# Substitutions in a minibinder against a halobacterial output domain-containing protein

The target is a halobacterial output domain-containing protein from Halobacteria.

Target sequence: MSSSTILSTIEFDTESEYFRATYDSTRDSASLAVVTVVSTALDRDPLNLTPLQSVIDTESLDELATETFSGHGTVDSISFCYEGFEVTVFGDGSIEADPTENA

Starting binder sequence: QSLAELIRRFVLNSKKAGTVKIRLPLEGEDFSLEDLVEIFKDKISGSIPISPFEEEDEGDFALIEFDSKTGEVALYVVRKGKREKVEFKLPQ

Predicted complex (target, then binder):
Amino acid sequence: MSSSTILSTIEFDTESEYFRATYDSTRDSASLAVVTVVSTALDRDPLNLTPLQSVIDTESLDELATETFSGHGTVDSISFCYEGFEVTVFGDGSIEADPTENA
Amino acid sequence: QSLAELIRRFVLNSKKAGTVKIRLPLEGEDFSLEDLVEIFKDKISGSIPISPFEEEDEGDFALIEFDSKTGEVALYVVRKGKREKVEFKLPQ
């Protein structure tokens, strides 16, 4: 499974020093996109990361962050720590991963 | 299932997430801040949560901060860059 299948875009902003990515939130879960962003940022196989579900409630994240849920309102963003990043998932299908050295 | 109930499930089941921050728009009737207070009132007692304030935030929003290590939750309403902690009345 490749990042180009899940993420529409991913780039590293050298000035702010974090990764920005987008995904199709009507097609793919936020949890899958988060793992893909972090595995790409670390240049590691997603299967070798800490399982995201051991860190957060992935089912709730997916429902809170998907714009198809937003027919009843949605969050603007959710942030949490995962694999040494502060990850922010936005309701519009974007994700930011900000490396933290002293997580 | 309501937005408030999803937020509660996320917070209660996300125990290794560090500090969690959830930003919500204030406009709309999809949730009530009173509903959020009611769901989290057992979690808010006892401690002052970590609560960064950003003077340059000019939008109106609600902010939920959750410390996954201690289980402490704080609710804030930010209006015109001024952060106000949500007050609620506990029944006796």

All structures are computed models of the complex, and all binding outcomes are predicted from them rather than measured.

## The first strand and the loop after it

The first variant carries T19V in the binder's first strand, where T19 only grazes target S79 and F80. Following this substitution, the binder is predicted to bind about as tightly as the reference, meaning the best design so far, here the starting sequence. Valine makes the same marginal contacts, suggesting that the threonine hydroxyl contributes little. T19 is retained.

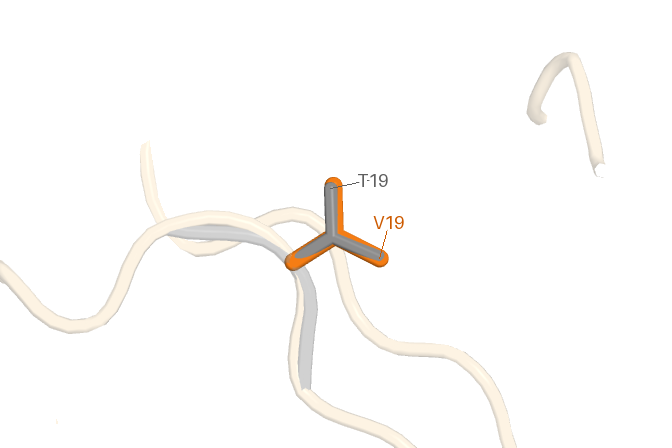
Close-up of T19V, with the old side chain in gray and the new one in orange; target residues, blue where shown, are too distant to be drawn here. These views use one predicted model apiece and draw its polar contacts as dashes; some don't hold up in repeat predictions, and the text doesn't count them.

I22Q alters a residue of the same strand that packs against target V75 and I78. In a word, predicted binding is worse. Glutamine keeps the I78 contact but loses V75, and new contacts elsewhere, including binder L3 against target F69, do not compensate. A polar amide probably suits these aliphatic neighbors poorly, and I22 stays.

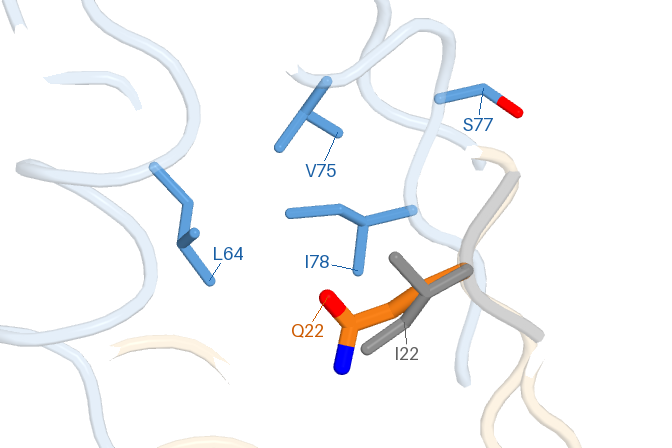
I22Q with target L64, V75, S77 and I78.

E29I/F31M changes two binder loop residues, neither in steady contact with the target. When introduced together, the substitutions improve predicted binding, and this variant becomes the reference. I29 rests against target T74, while M31 makes no lasting contact. Binder P25 now packs against target V75, and binder G28 forms a backbone hydrogen bond with target G73. The hydrogen bonds from binder S14 to target D57 and from binder K16 to target V55 are lost. Closer engagement of target residues 73 to 75 may explain the gain, but neither substitution can be credited alone.

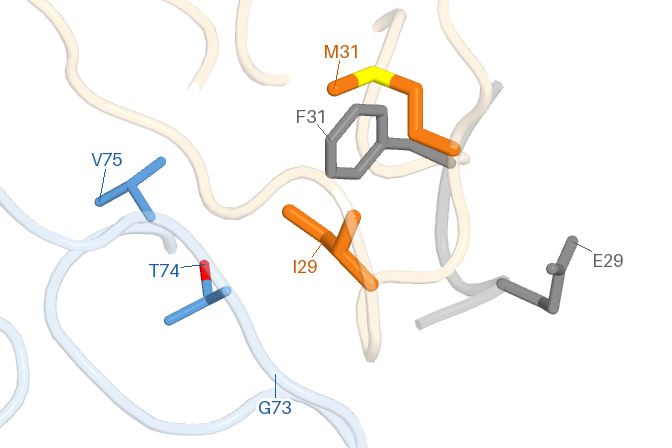
E29I/F31M with target G73, T74 and V75, the old binder superimposed on the new pose.

## The first helix and the loop after it

R9V replaces an arginine of the binder's first helix that forms a salt bridge with target D57 in the reference. Following R9V, the binder is expected to bind about as tightly as before. Valine only brushes target D57 and S60, and binder N13 also loses its hydrogen bond and packing with D57. These polar contacts may be worth little because water competes for them. The substitution is not carried forward.

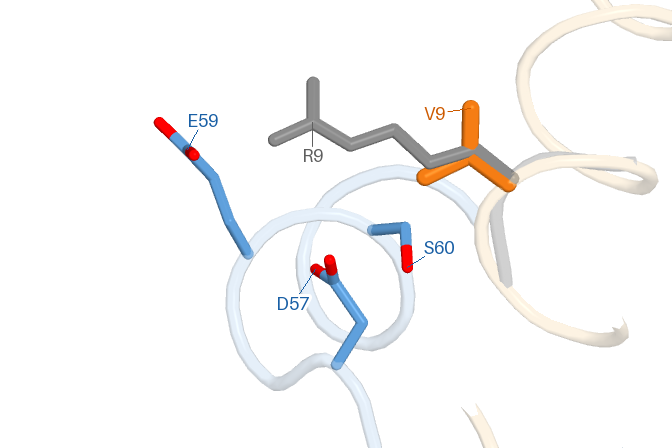
R9V with target D57, E59 and S60.

K15M/A17M alters the next binder loop, where K15 and A17 make backbone hydrogen bonds with target V55 and C81, respectively. In short, predicted binding is far worse, and the pair is discarded. M15 has no steady contact, and M17 lies against target S54, V55 and I56. Both backbone bonds are gone, suggesting that the loop shifts to accommodate a larger residue, although the two effects are not separated.

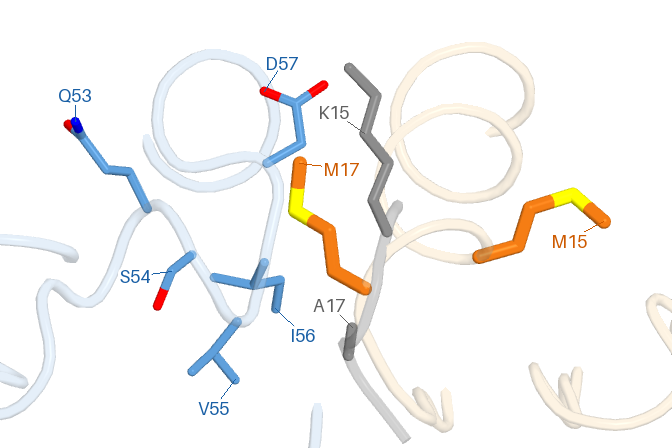
K15M/A17M with target Q53, S54, V55, I56 and D57, the old binder superimposed on the new pose.

K15I changes only the lysine whose backbone bonds to target V55. When introduced into the reference, it has essentially no effect on predicted binding and is not kept. I15 barely reaches V55, but binder K16 takes over the backbone bond, while the bond from binder G28 to target G73 is lost. This tolerance hints that position 17 mattered more in the preceding pair.

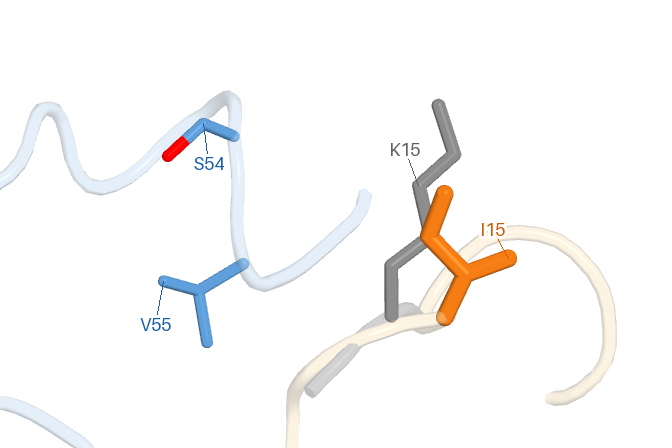
K15I with target S54 and V55.

## The nonpolar surface between helix and strand

I22Y places an aromatic ring where the binder's isoleucine contacts target V75 and I78. Following I22Y, the binder is predicted to bind far less tightly, so I22 stays. Like glutamine, tyrosine retains only the I78 contact. Both results fit a site that prefers a compact aliphatic side chain to a longer one with a polar tip.

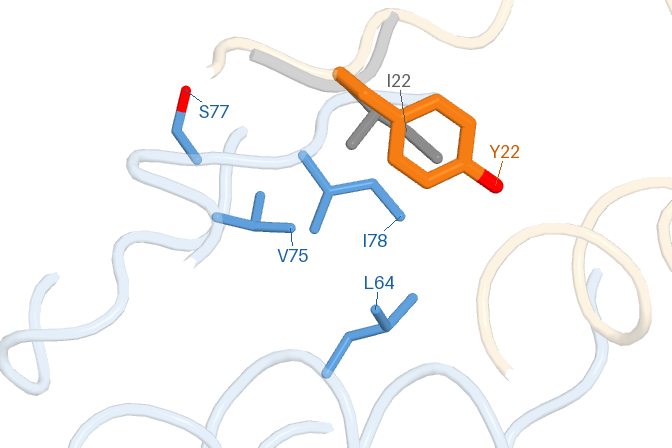
I22Y with target L64, V75, S77 and I78.

F10Y adds a hydroxyl to a binder helix residue nestled among target I56, S60, L61, L64 and I78. Put briefly, the prediction is much worse, and F10 is retained. Tyrosine touches the same residues, but binder K21 loses a salt bridge with target E86, and binder G28 and I29 release target G73 and T74. The likely cost is burying a hydroxyl in a largely hydrophobic pocket.

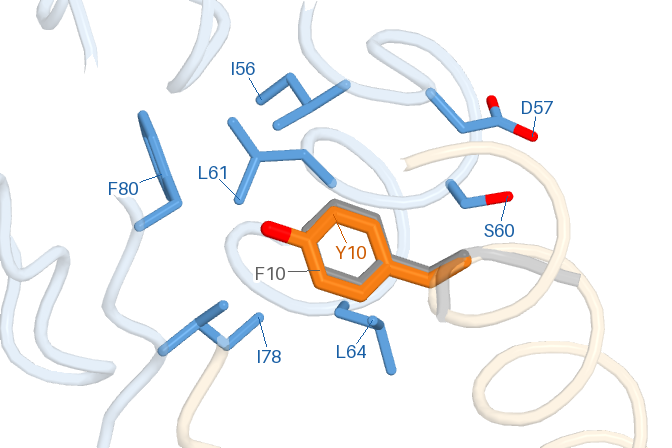
F10Y with target I56, D57, S60, L61, L64, I78 and F80.

## The helix, the strand and their connecting loop

G18S/K21L changes binder G18, which lightly touches target C81, and binder K21, which has a backbone hydrogen bond with target S79 and a salt bridge with target E86. When introduced together, these substitutions impair predicted binding and are dropped. S18 still grazes C81, and L21 keeps the backbone bond without the salt bridge. Binder A17 loses its bond to C81, while binder K16 gains contacts with target S54 and V55. Either the lost charge or a loop rearranged by replacing glycine could be responsible.

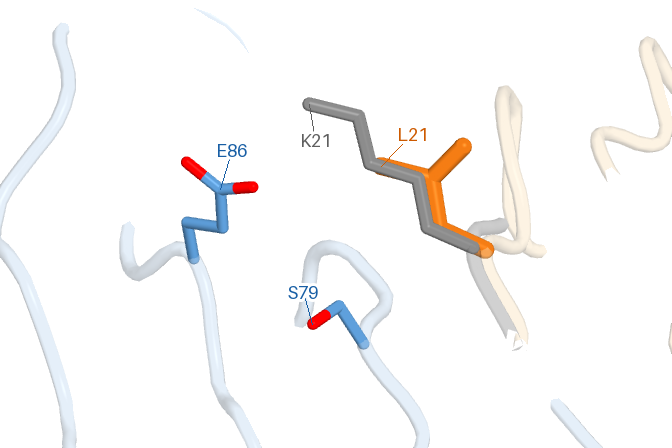
K21L with target S79 and E86.

A17W greatly enlarges the binder residue whose backbone bonds to target C81. Following A17W, the binder is expected to bind less tightly, and alanine stays. Tryptophan only skims C81, the backbone bond disappears, and binder G28 and I29 lose their target contacts. As with methionine, a large side chain here seems to disturb backbone pairing.

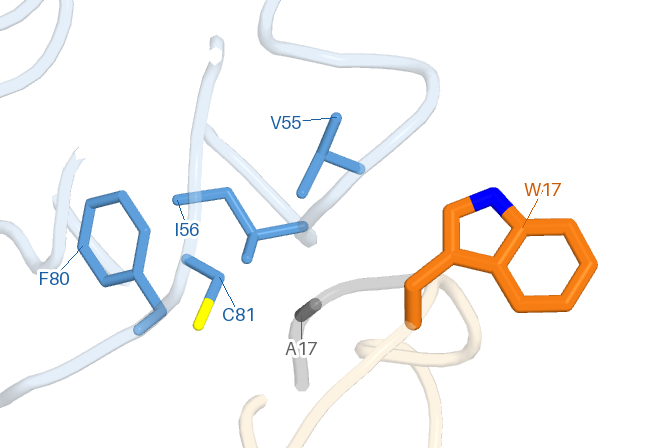
A17W with target V55, I56, F80 and C81.

I7R puts a charge on the binder's first helix, where I7 makes only glancing contact with target L64 and V75. Summed up, predicted binding is far worse, and the reference stands. Arginine grazes only L64, and binder I29 leaves target T74. These small changes do not explain so large an effect; a charge beside the nonpolar patch, or disturbed packing within the binder, may do so.

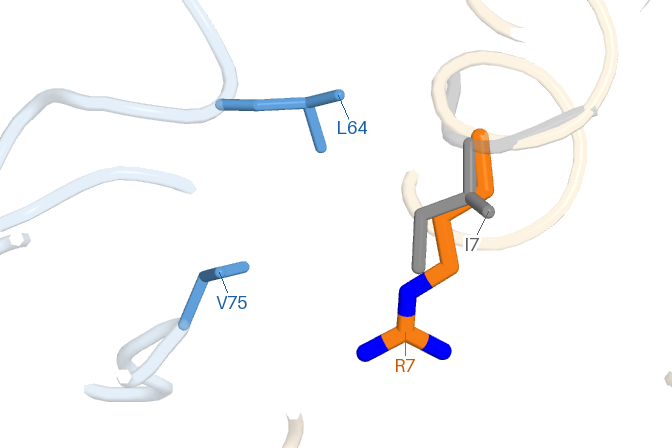
I7R with target L64 and V75.

A17E/K21T replaces the binder alanine bonded to target C81 and the lysine that engages target S79 and E86. When introduced into the reference, the pair weakens predicted binding and is not adopted. E17 has no steady contact, and T21 keeps only the backbone bond to S79. Every replacement of A17 has thus lost the C81 bond, a plausible shared cause, though K21T may contribute here.

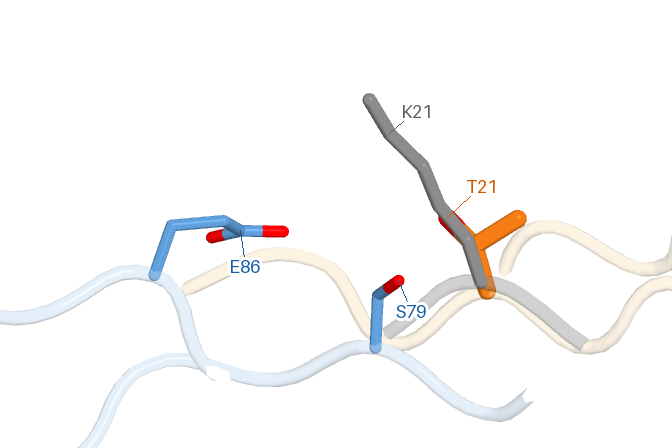
K21T with target S79 and E86.

S14Q lengthens a binder loop residue in marginal contact with target V55 and I56. Following S14Q, the binder is predicted to bind less tightly, so serine is kept. Glutamine packs against I56 and nothing is lost elsewhere, leaving the decline unexplained by contacts.

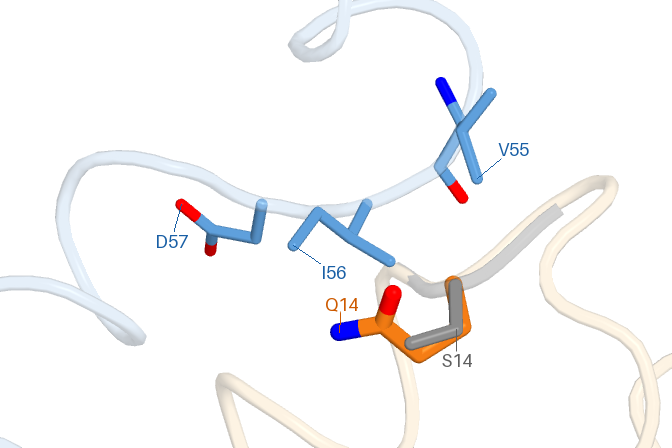
S14Q with target V55, I56 and D57.

## The periphery and the ends of the first strand

E72V removes a charge from the binder's third strand, where E72 has no steady target contact. In a word, predicted binding is better, and this variant becomes the reference. V72 makes no steady contact either. Elsewhere, binder R9 and R23 gain salt bridges with target E59 and D76, respectively, while binder K21, G28 and I29 lose their links to target E86, G73 and T74. The effect is presumably indirect: valine favors strand structure, and a less negative binder may better suit this acidic target.

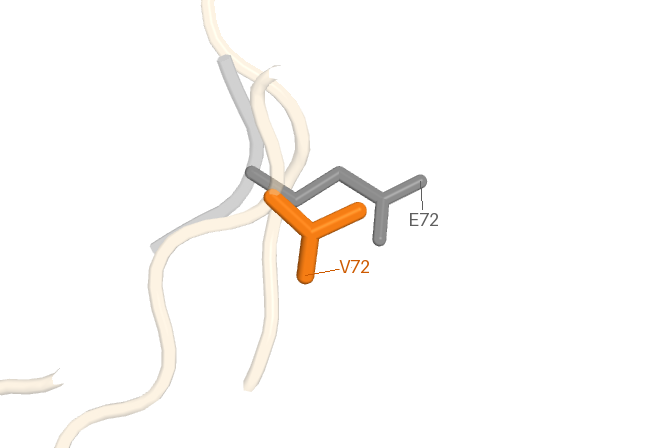
E72V, with no target residue near enough to be drawn.

K16Q/P25H changes binder K16, which brushes target S54 and V55, and binder P25, which packs against target V75 and D76. When introduced together, the substitutions leave predicted binding about the same and are not kept. Q16 lightly touches target V55 and C81, and H25 trades the proline's packing for a backbone hydrogen bond with target T74. The gains and losses may offset each other.

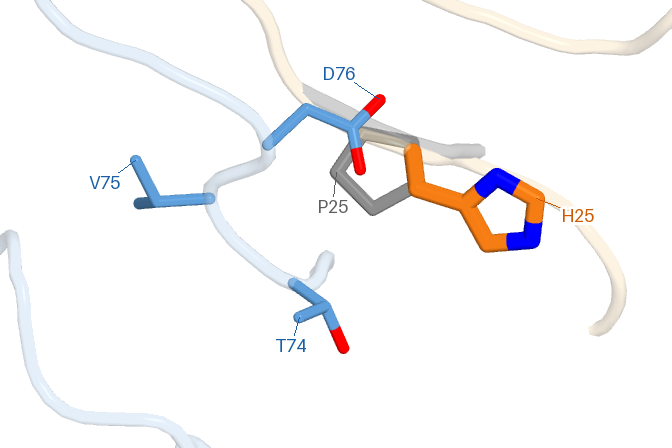
P25H with target T74, V75 and D76.

T19V is now made in the current reference, where binder T19 grazes target S79, F80 and C81. Following T19V, the binder is again expected to bind about as tightly as the reference, which is retained. The similarly shaped valine preserves those light contacts, consistent with a minor role for the hydroxyl.

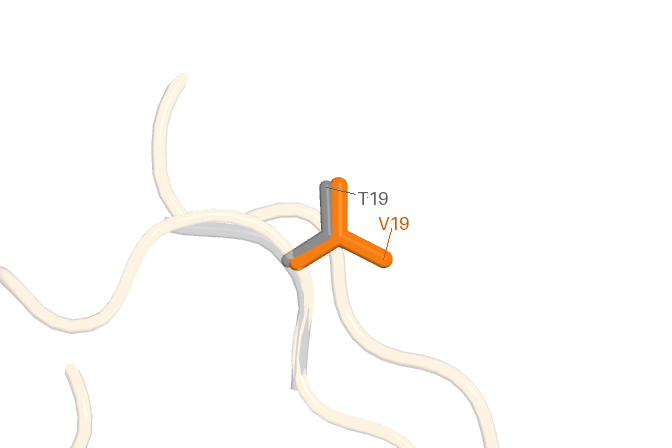
T19V in the current reference, with no target residue near enough to be drawn.

## The interface as a whole

The best design is E29I/F31M/E72V. It is predicted to bind far better than the starting binder, and its interface is modelled with confidence.

Final binder sequence: QSLAELIRRFVLNSKKAGTVKIRLPLEGIDMSLEDLVEIFKDKISGSIPISPFEEEDEGDFALIEFDSKTGVVALYVVRKGKREKVEFKLPQ

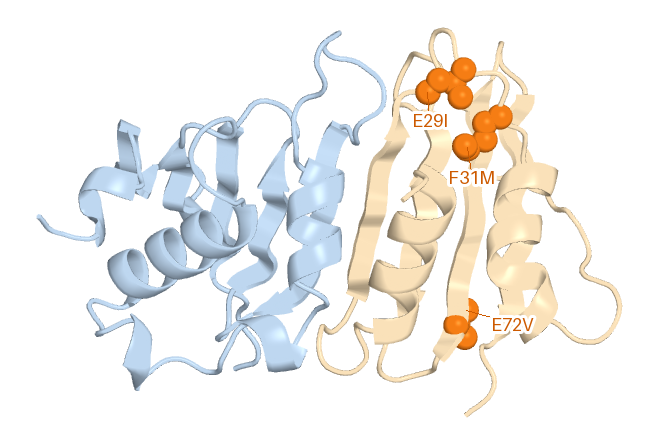
The final complex, with the target in pale blue, the binder in pale orange and side chains that differ from the start as orange spheres.

The predictions favor a binder that pairs its backbone with the target's strand and covers the adjacent hydrophobic surface. Binder A17 bonds to target C81, binder K21 to target S79, and binder R23 to target D76 and S77. Binder F10 fills the pocket around target I56, L61, L64 and I78, with further nonpolar packing from binder L6, I22, L24 and P25.

On the binder, the models prefer phenylalanine at 10, isoleucine at 7 and 22, and small residues at 14 and 17. R9 and R23 complement the target's acidic side chains, although R9 is replaceable, and positions 15 and 19 tolerate isoleucine and valine, respectively. The I29/M31 pair and V72 are favored despite making no steady target contact in the final model. The predictions argue against polar or charged groups at 7, 10 and 22, bulk at 14 and 17, and loop changes that sacrifice the backbone bond to target C81.